Interviewer: The target is a transcription factor CBF/NF-Y/archaeal histone domain-containing protein from Chlorarachniophyceae.

Target sequence: MAANPSSVVETPKSSEEFLKENLELPIATVSRIIKNALPNNTQVAKDVKSLFSKAAGIFIIYLSTHANEICQERKKSTISAQDVLAAVKEIEMEDFLPSLEKYLEEFRNSNTKKRNKAKQPSPSPPGSSSKKQKTS

Starting minibinder: SRERRRELKKELRSLKKEIKKAFKKLKGVKDDEAKEIVKKAFKEDFKEVAKRVLENNLNISEDDYDEIVELVYEAFKKSN

Here is the predicted structure of the unmutated complex.
Amino acid sequence: MAANPSSVVETPKSSEEFLKENLELPIATVSRIIKNALPNNTQVAKDVKSLFSKAAGIFIIYLSTHANEICQERKKSTISAQDVLAAVKEIEMEDFLPSLEKYLEEFRNSNTKKRNKAKQPSPSPPGSSSKKQKTS
Amino acid sequence: SRERRRELKKELRSLKKEIKKAFKKLKGVKDDEAKEIVKKAFKEDFKEVAKRVLENNLNISEDDYDEIVELVYEAFKKSN
């Protein structure tokens, strides 16, 4: 009985207890929404939710494990979206890369404008600045 | 590791087949609205779990979490 001989004591990504806790999405909230909206299909909705929760958790770990290894191969300390896109290629979802890259570009353009706005000391081109302030 | 990644890949393929079967049963319910409700509820929970998993297992800056979570969700949707 002495016997937890050698649990892997690493905080990272490979703890089975962590996976179980994080693979279980908050079922009560989703189940309530589905039951209220689909009363005649409550059992099917529970089955769909359960399968999606398990698949989601496994997929998140699967893709992030690839991305982490790519990040380490590149000697980076933090994972970036480029590491995730490379991981998408590594898991044979290459056909989806164009749409994912387009989505990322659009998302970054929206967020970058917010961040660059906070860092906006760099001036516009010379001359008047009246045209530059139009938004987008 | 590679063996763990191969096991995860096989499990995902099996789950994709089961998810397709479950959606076909839900489709027999008549509604695009029902499908949107399921996808919307699942999307919020997915992103919450993804943030927790990524935050606890990987070094990602907080500014990058949102775009990485979005990419992971989009990739998951296209995978299923």

Designer: Every structure and every effect on binding here comes from computation, not from an experiment.

Interviewer: Up, down, or flat: binding after the binder mutations E3F and L15F?

Designer: Down, as predicted. Both sit in helix 1, where position 3 has no steady target contact either way. F15 keeps the target's K54 and A55 and adds I58, but the binder's F23 and V72 lose contacts. The ring may crowd the fit, though neither mutation is tested alone.

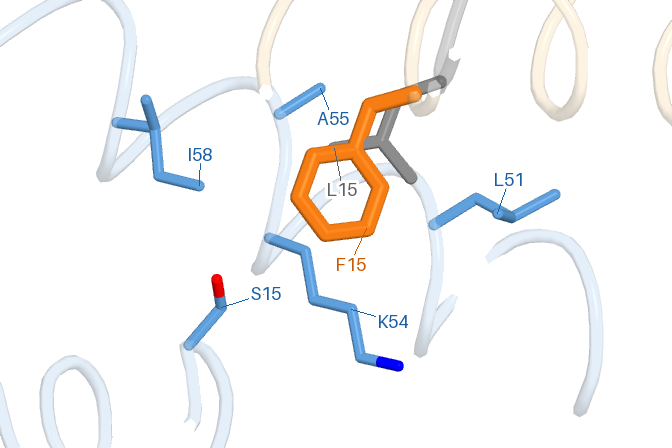
L15F near target L51, K54, A55 and I58, with the old side chain gray, the new one orange and target residues blue. Dashes in these pictures mark polar contacts in a single prediction; the text follows the consensus of the predictions, so the two can differ.

Interviewer: Does A75L cost us anything in binding?

Designer: Yes, predicted binding falls. In helix 3, alanine rests against the target's F59; leucine also reaches V88, M93, F96 and L100. Contacts slip elsewhere, suggesting that the extra bulk disturbs how the helices sit.

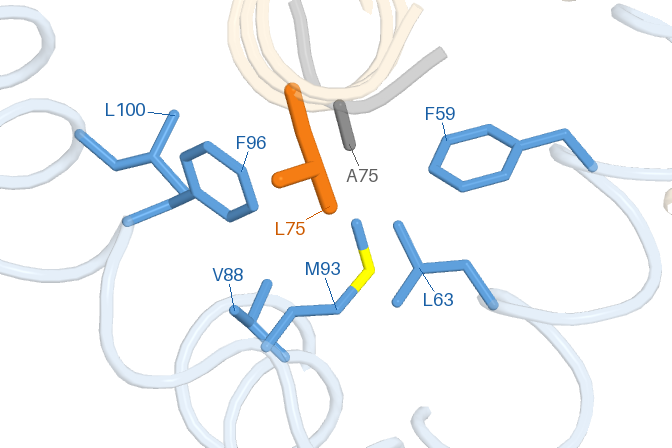
A75L among target F59, V88, M93, F96 and L100, with the old binder overlaid on the new pose.

Interviewer: Is V72M likely to strengthen binding?

Designer: No, it is predicted to be about neutral, so the parent stays. This helix 3 position keeps the target's L63 and trades F59 and I60 for S64 and V84, apparently an even exchange.

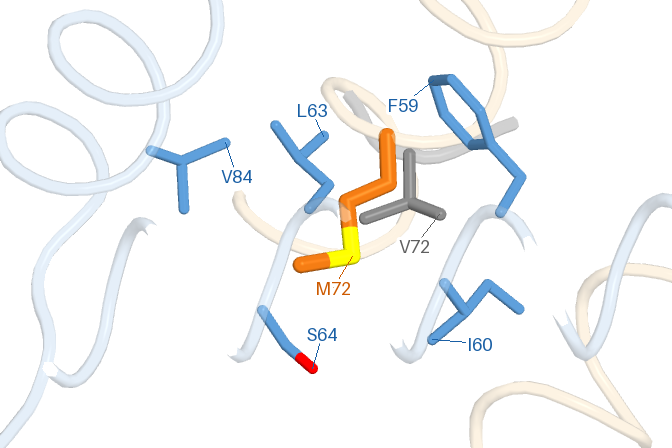
V72M with target F59, I60, L63, S64 and V84.

Interviewer: Binding after L15W: up, down, or flat?

Designer: Down in the model. Tryptophan adds the target's L51 and I58 to K54 and A55, while the binder's L12 loses target A55. Both variants with a ring here fare worse, so leucine's size may suit the site better.

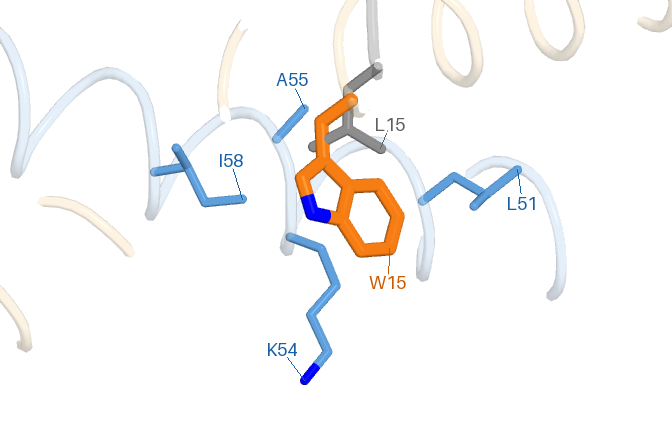
L15W beside target L51, K54, A55 and I58, with the old binder overlaid on the new pose.

Interviewer: Do L26F and L54E together cost us anything?

Designer: Yes, a great deal of predicted binding, and the binder can't be placed reliably. Its loop residue L26 lies against target L38, N41 and V44 in the parent, while L54, in helix 2, only grazes target S64. Either the bulk or the new charge could be responsible.

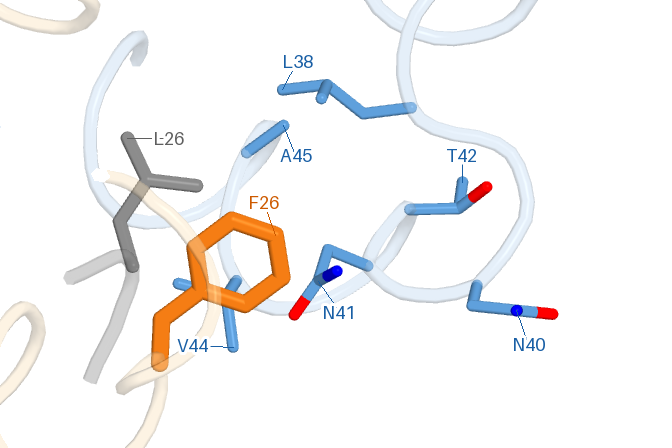
L26F overlaid on the parent's pose, near target L38, N41 and V44.

Interviewer: Is A75R likely to strengthen binding?

Designer: No, it is expected to weaken it greatly. No trustworthy arrangement emerges, so I can only infer that a long, charged side chain is a poor substitute for alanine against the target's hydrophobic F59.

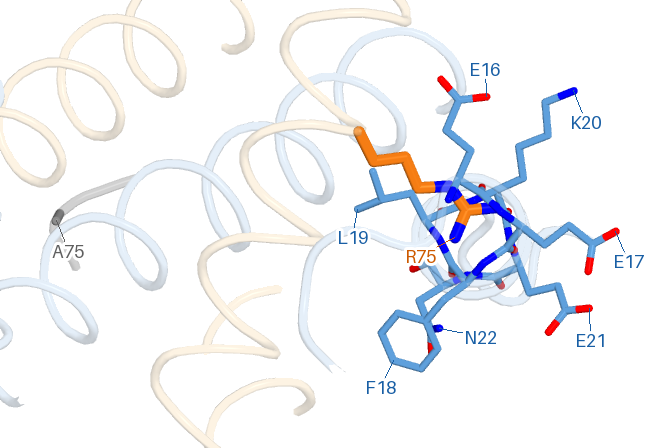
A75R overlaid on the parent's pose, with target residues E16 through N22.

Interviewer: Up, down, or flat after L58Y?

Designer: Far up, by prediction, and this variant becomes the parent. In the loop after helix 2, tyrosine retains leucine's packing against target S64, N68 and I79 and adds a hydrogen bond to T65. A ring with a polar tip plausibly suits this partly polar patch. Nearby, binder I60 gains target I79, and binder D64 hydrogen-bonds to the backbone of target A81.

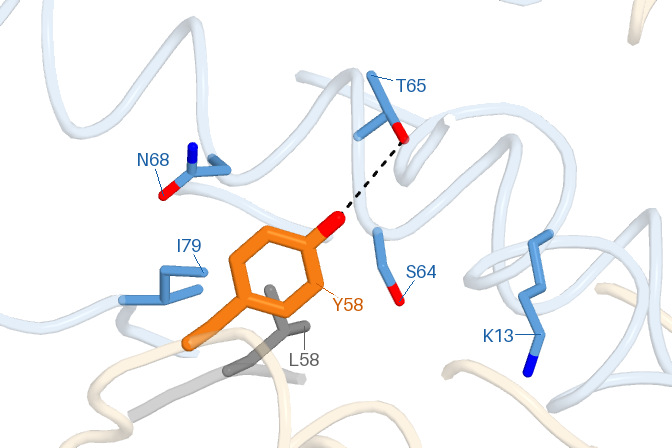
L58Y with target S64, T65, N68 and I79.

Interviewer: Is there a cost to D45I with N80E?

Designer: Yes, a large predicted loss, with no dependable placement. In the parent, D45 in helix 2 meets target P26, and the terminal N80 meets target F52. One mutation removes a charge and the other adds one; their effects can't be separated.

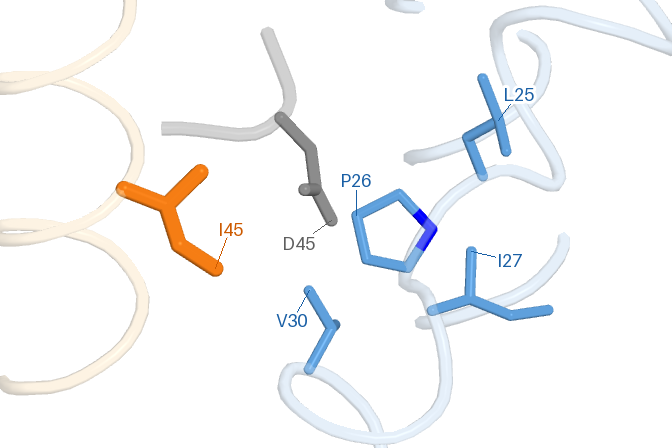
D45I overlaid on the parent's pose, near target L25, P26, I27 and V30.

Interviewer: Are E67Q and L71N likely to strengthen binding?

Designer: No, modelled binding is far weaker and the pose uncertain. In the parent's helix 3, E67 forms a salt bridge with target R108, and L71 nestles among target A81, V84, L85, L100 and L104. Glutamine gives up the charge and asparagine brings polarity to a greasy patch, so either could hurt.

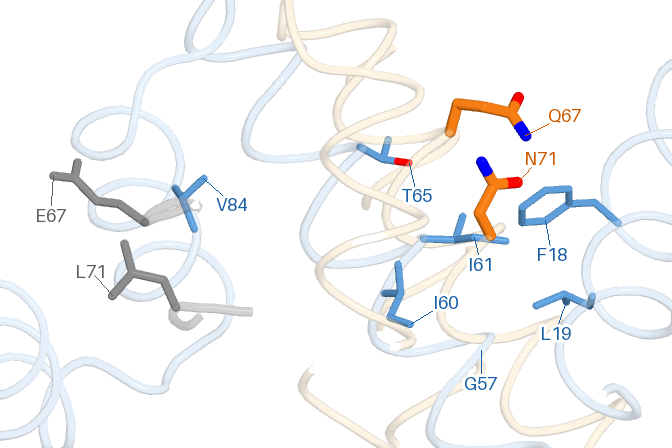
L71N and E67Q overlaid on the parent's pose, with target F18, I60, I61, T65 and V84.

Interviewer: And A75L on the parent carrying Y58: up, down, or flat?

Designer: Far down in the prediction. Leucine extends beyond target F59 to L63, V88, M93, F96 and L100. Those contacts look favorable and don't explain the loss.

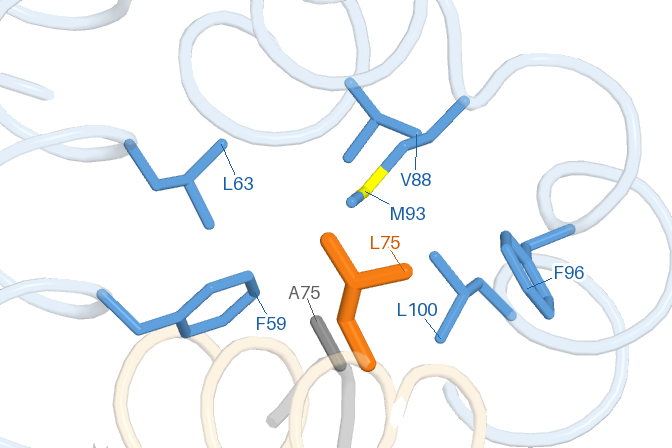
A75L with target F59, L63, V88, M93, F96 and L100.

Interviewer: Does A75K cost us anything?

Designer: Yes, computed binding drops sharply. Lysine keeps target F59, adds V88 and forms a salt bridge with E92, but the binder shifts, and its I19 and F23 lose target F52. Every replacement tried for A75 is larger and worse, which suggests that smallness matters here.

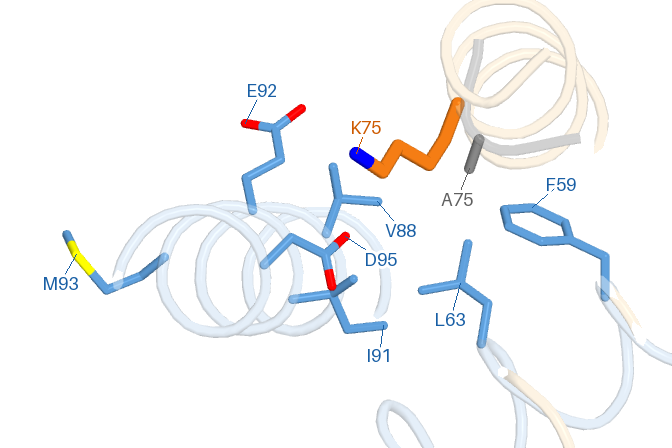
A75K with target F59, V88 and E92.

Interviewer: Is V29W likely to strengthen binding?

Designer: No, it is predicted to weaken it. In the loop after helix 1, valine just brushes target L38 and N41. Tryptophan settles against L38 and P39, but binder V38 loses target I34, so accommodating the ring may disturb helix 2.

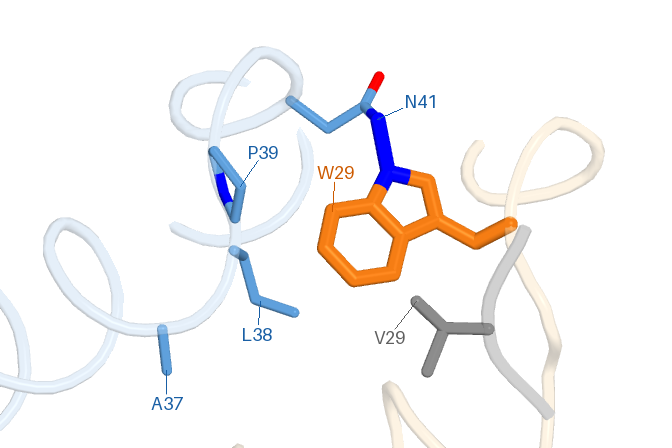
V29W beside target A37, L38, P39 and N41.

Interviewer: Up, down, or flat with E67Y?

Designer: Down, as modelled. Tyrosine still lies against target L104, F107 and R108 but can't make the salt bridge. That points to a role for the charge at this position, even though binder D64 picks up a bridge to target R108.

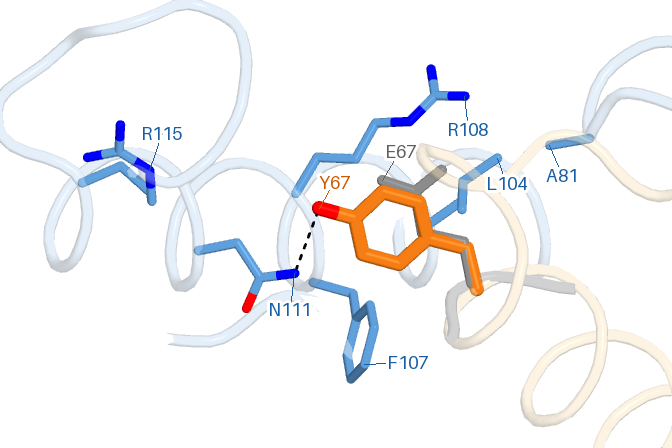
E67Y with target L104, F107 and R108.

Interviewer: Do E11Q and R52Q cost any binding?

Designer: Yes, a loss is predicted. In helix 1, Q11 keeps target I58 but gives up the salt bridge to K54. In helix 2, Q52 only skims target N22, where arginine packs. Either change could contribute.

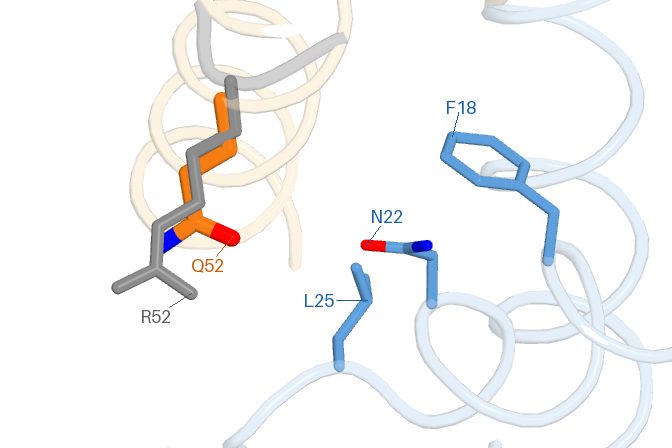
R52Q near target F18, N22 and L25.

Interviewer: Is Y58D likely to strengthen binding?

Designer: No, it is expected to be far weaker. Aspartate holds no steady contact, losing the packing against target S64, N68 and I79 and the hydrogen bond to T65. It seems too short and polar to stand in for the ring.

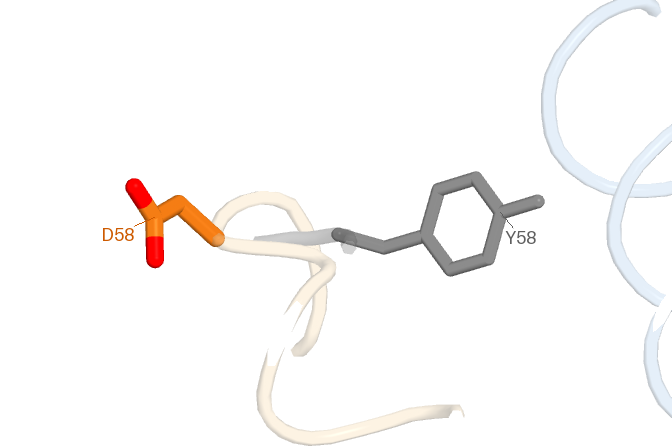
Y58D with the old binder overlaid on the new pose and no target residue near enough to draw.

Interviewer: Up, down, or flat for V49A with N59K?

Designer: Flat by prediction, so neither is kept. In helix 2, A49 retains target L23 and loses I60. In the loop, K59 preserves asparagine's contact with target T78 and its backbone hydrogen bond with I79, which needs no particular side chain.

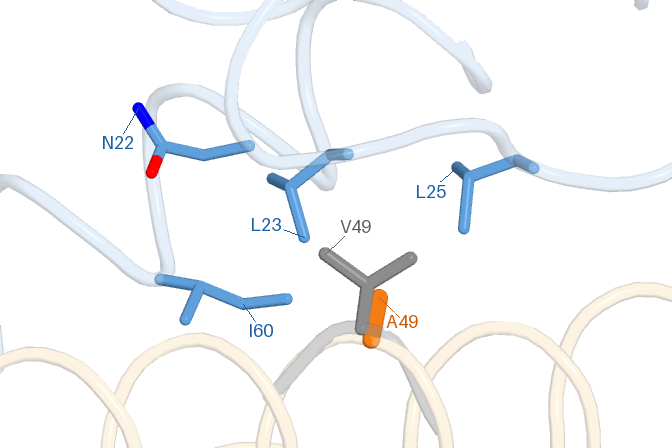
V49A with target N22, L23, L25 and I60.

Interviewer: Does V49A alone cost us anything?

Designer: No, predicted binding holds, and the parent stays. Valine's packing against target L23 and I60 gives way to faint contact with L25 and I60, suggesting that this side chain contributes little.

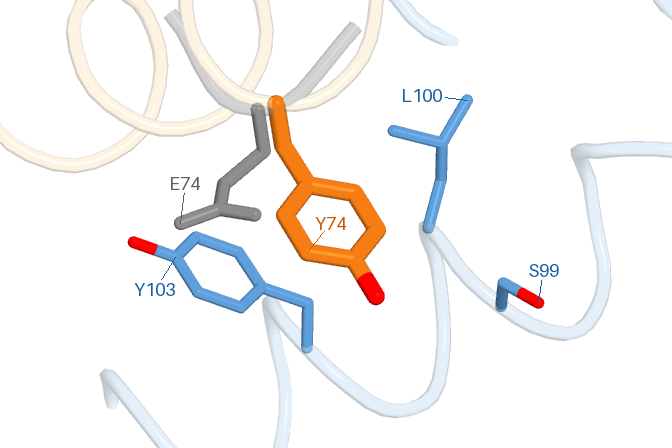
V49A near target N22, L23, L25 and I60.

Interviewer: Are K9I and E74Y likely to strengthen binding?

Designer: No, they are predicted to weaken it greatly. This pair comes before V49A alone in the order of variants, against the same parent. In helix 1, I9 keeps target Y62, but binder L12 loses it. In helix 3, Y74 adds target S99 and L100 to Y103. Two charges disappear together, and the contacts don't explain so large a drop.

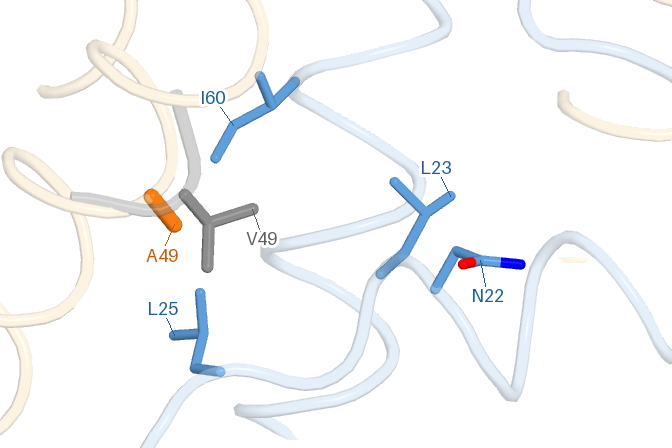
E74Y with target S99, L100 and Y103.

Interviewer: Up, down, or flat after E70N and V72M?

Designer: Up in the prediction, and both are kept. In helix 3, N70 stays against target Y103 and F107 but loses the hydrogen bond to Y103. M72 meets target I60 and L63, as valine does. Binder F46 gains target F59, while binder Y58 loses its hydrogen bond to target T65, so that bond appears dispensable. Subtle repacking may help, but neither mutation is isolated on this parent.

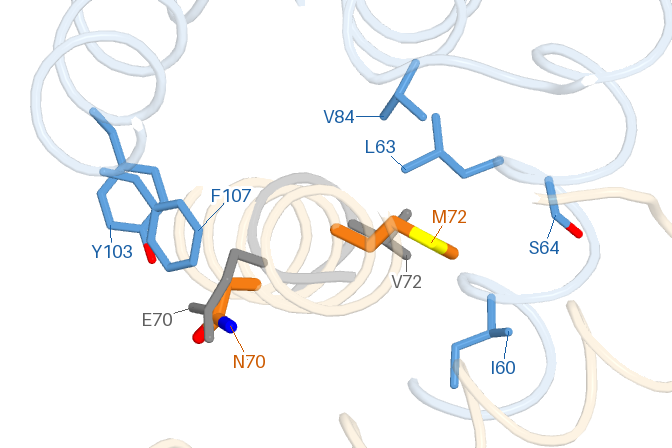
V72M and E70N with target I60, L63, Y103 and F107.

Interviewer: Which design is best overall?

Designer: The one carrying L58Y, E70N and V72M. It is predicted to bind far better than the start, with a confidently modelled interface.

Final sequence: SRERRRELKKELRSLKKEIKKAFKKLKGVKDDEAKEIVKKAFKEDFKEVAKRVLENNYNISEDDYDEIVNLMYEAFKKSN

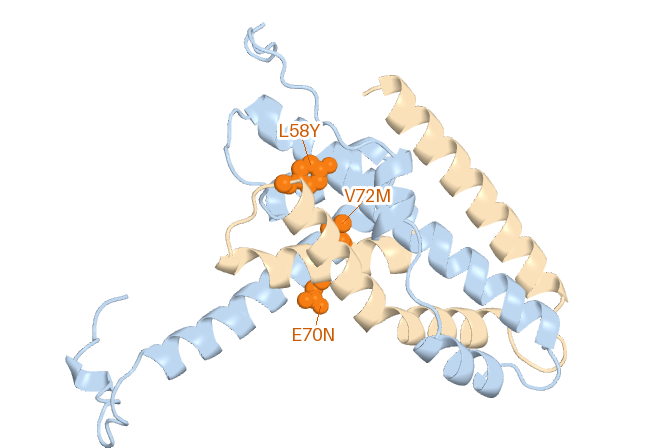
The final complex, with the target pale blue, the binder pale orange and the side chains changed by L58Y, E70N and V72M as orange spheres.

Interviewer: What does this target want from a binder?

Designer: The predictions favor a broad hydrophobic face: binder L8, L12, L15 and I19 in helix 1, F42 and F46 in helix 2, and L71 and F76 in helix 3, though most of these are judged from contacts alone. The clearest gain is tyrosine at binder position 58, against target S64, N68 and I79.

They also favor leucine at 15, a small alanine at 75, glutamate at 67 opposite target R108, and N70 paired with M72. Binder positions 49 and 59 tolerate the changes tried. Avoid rings at 15, tryptophan at 29, aspartate at 58, bulk at 75 and probably polarity at 71. Touching more of the target does not by itself improve predicted binding.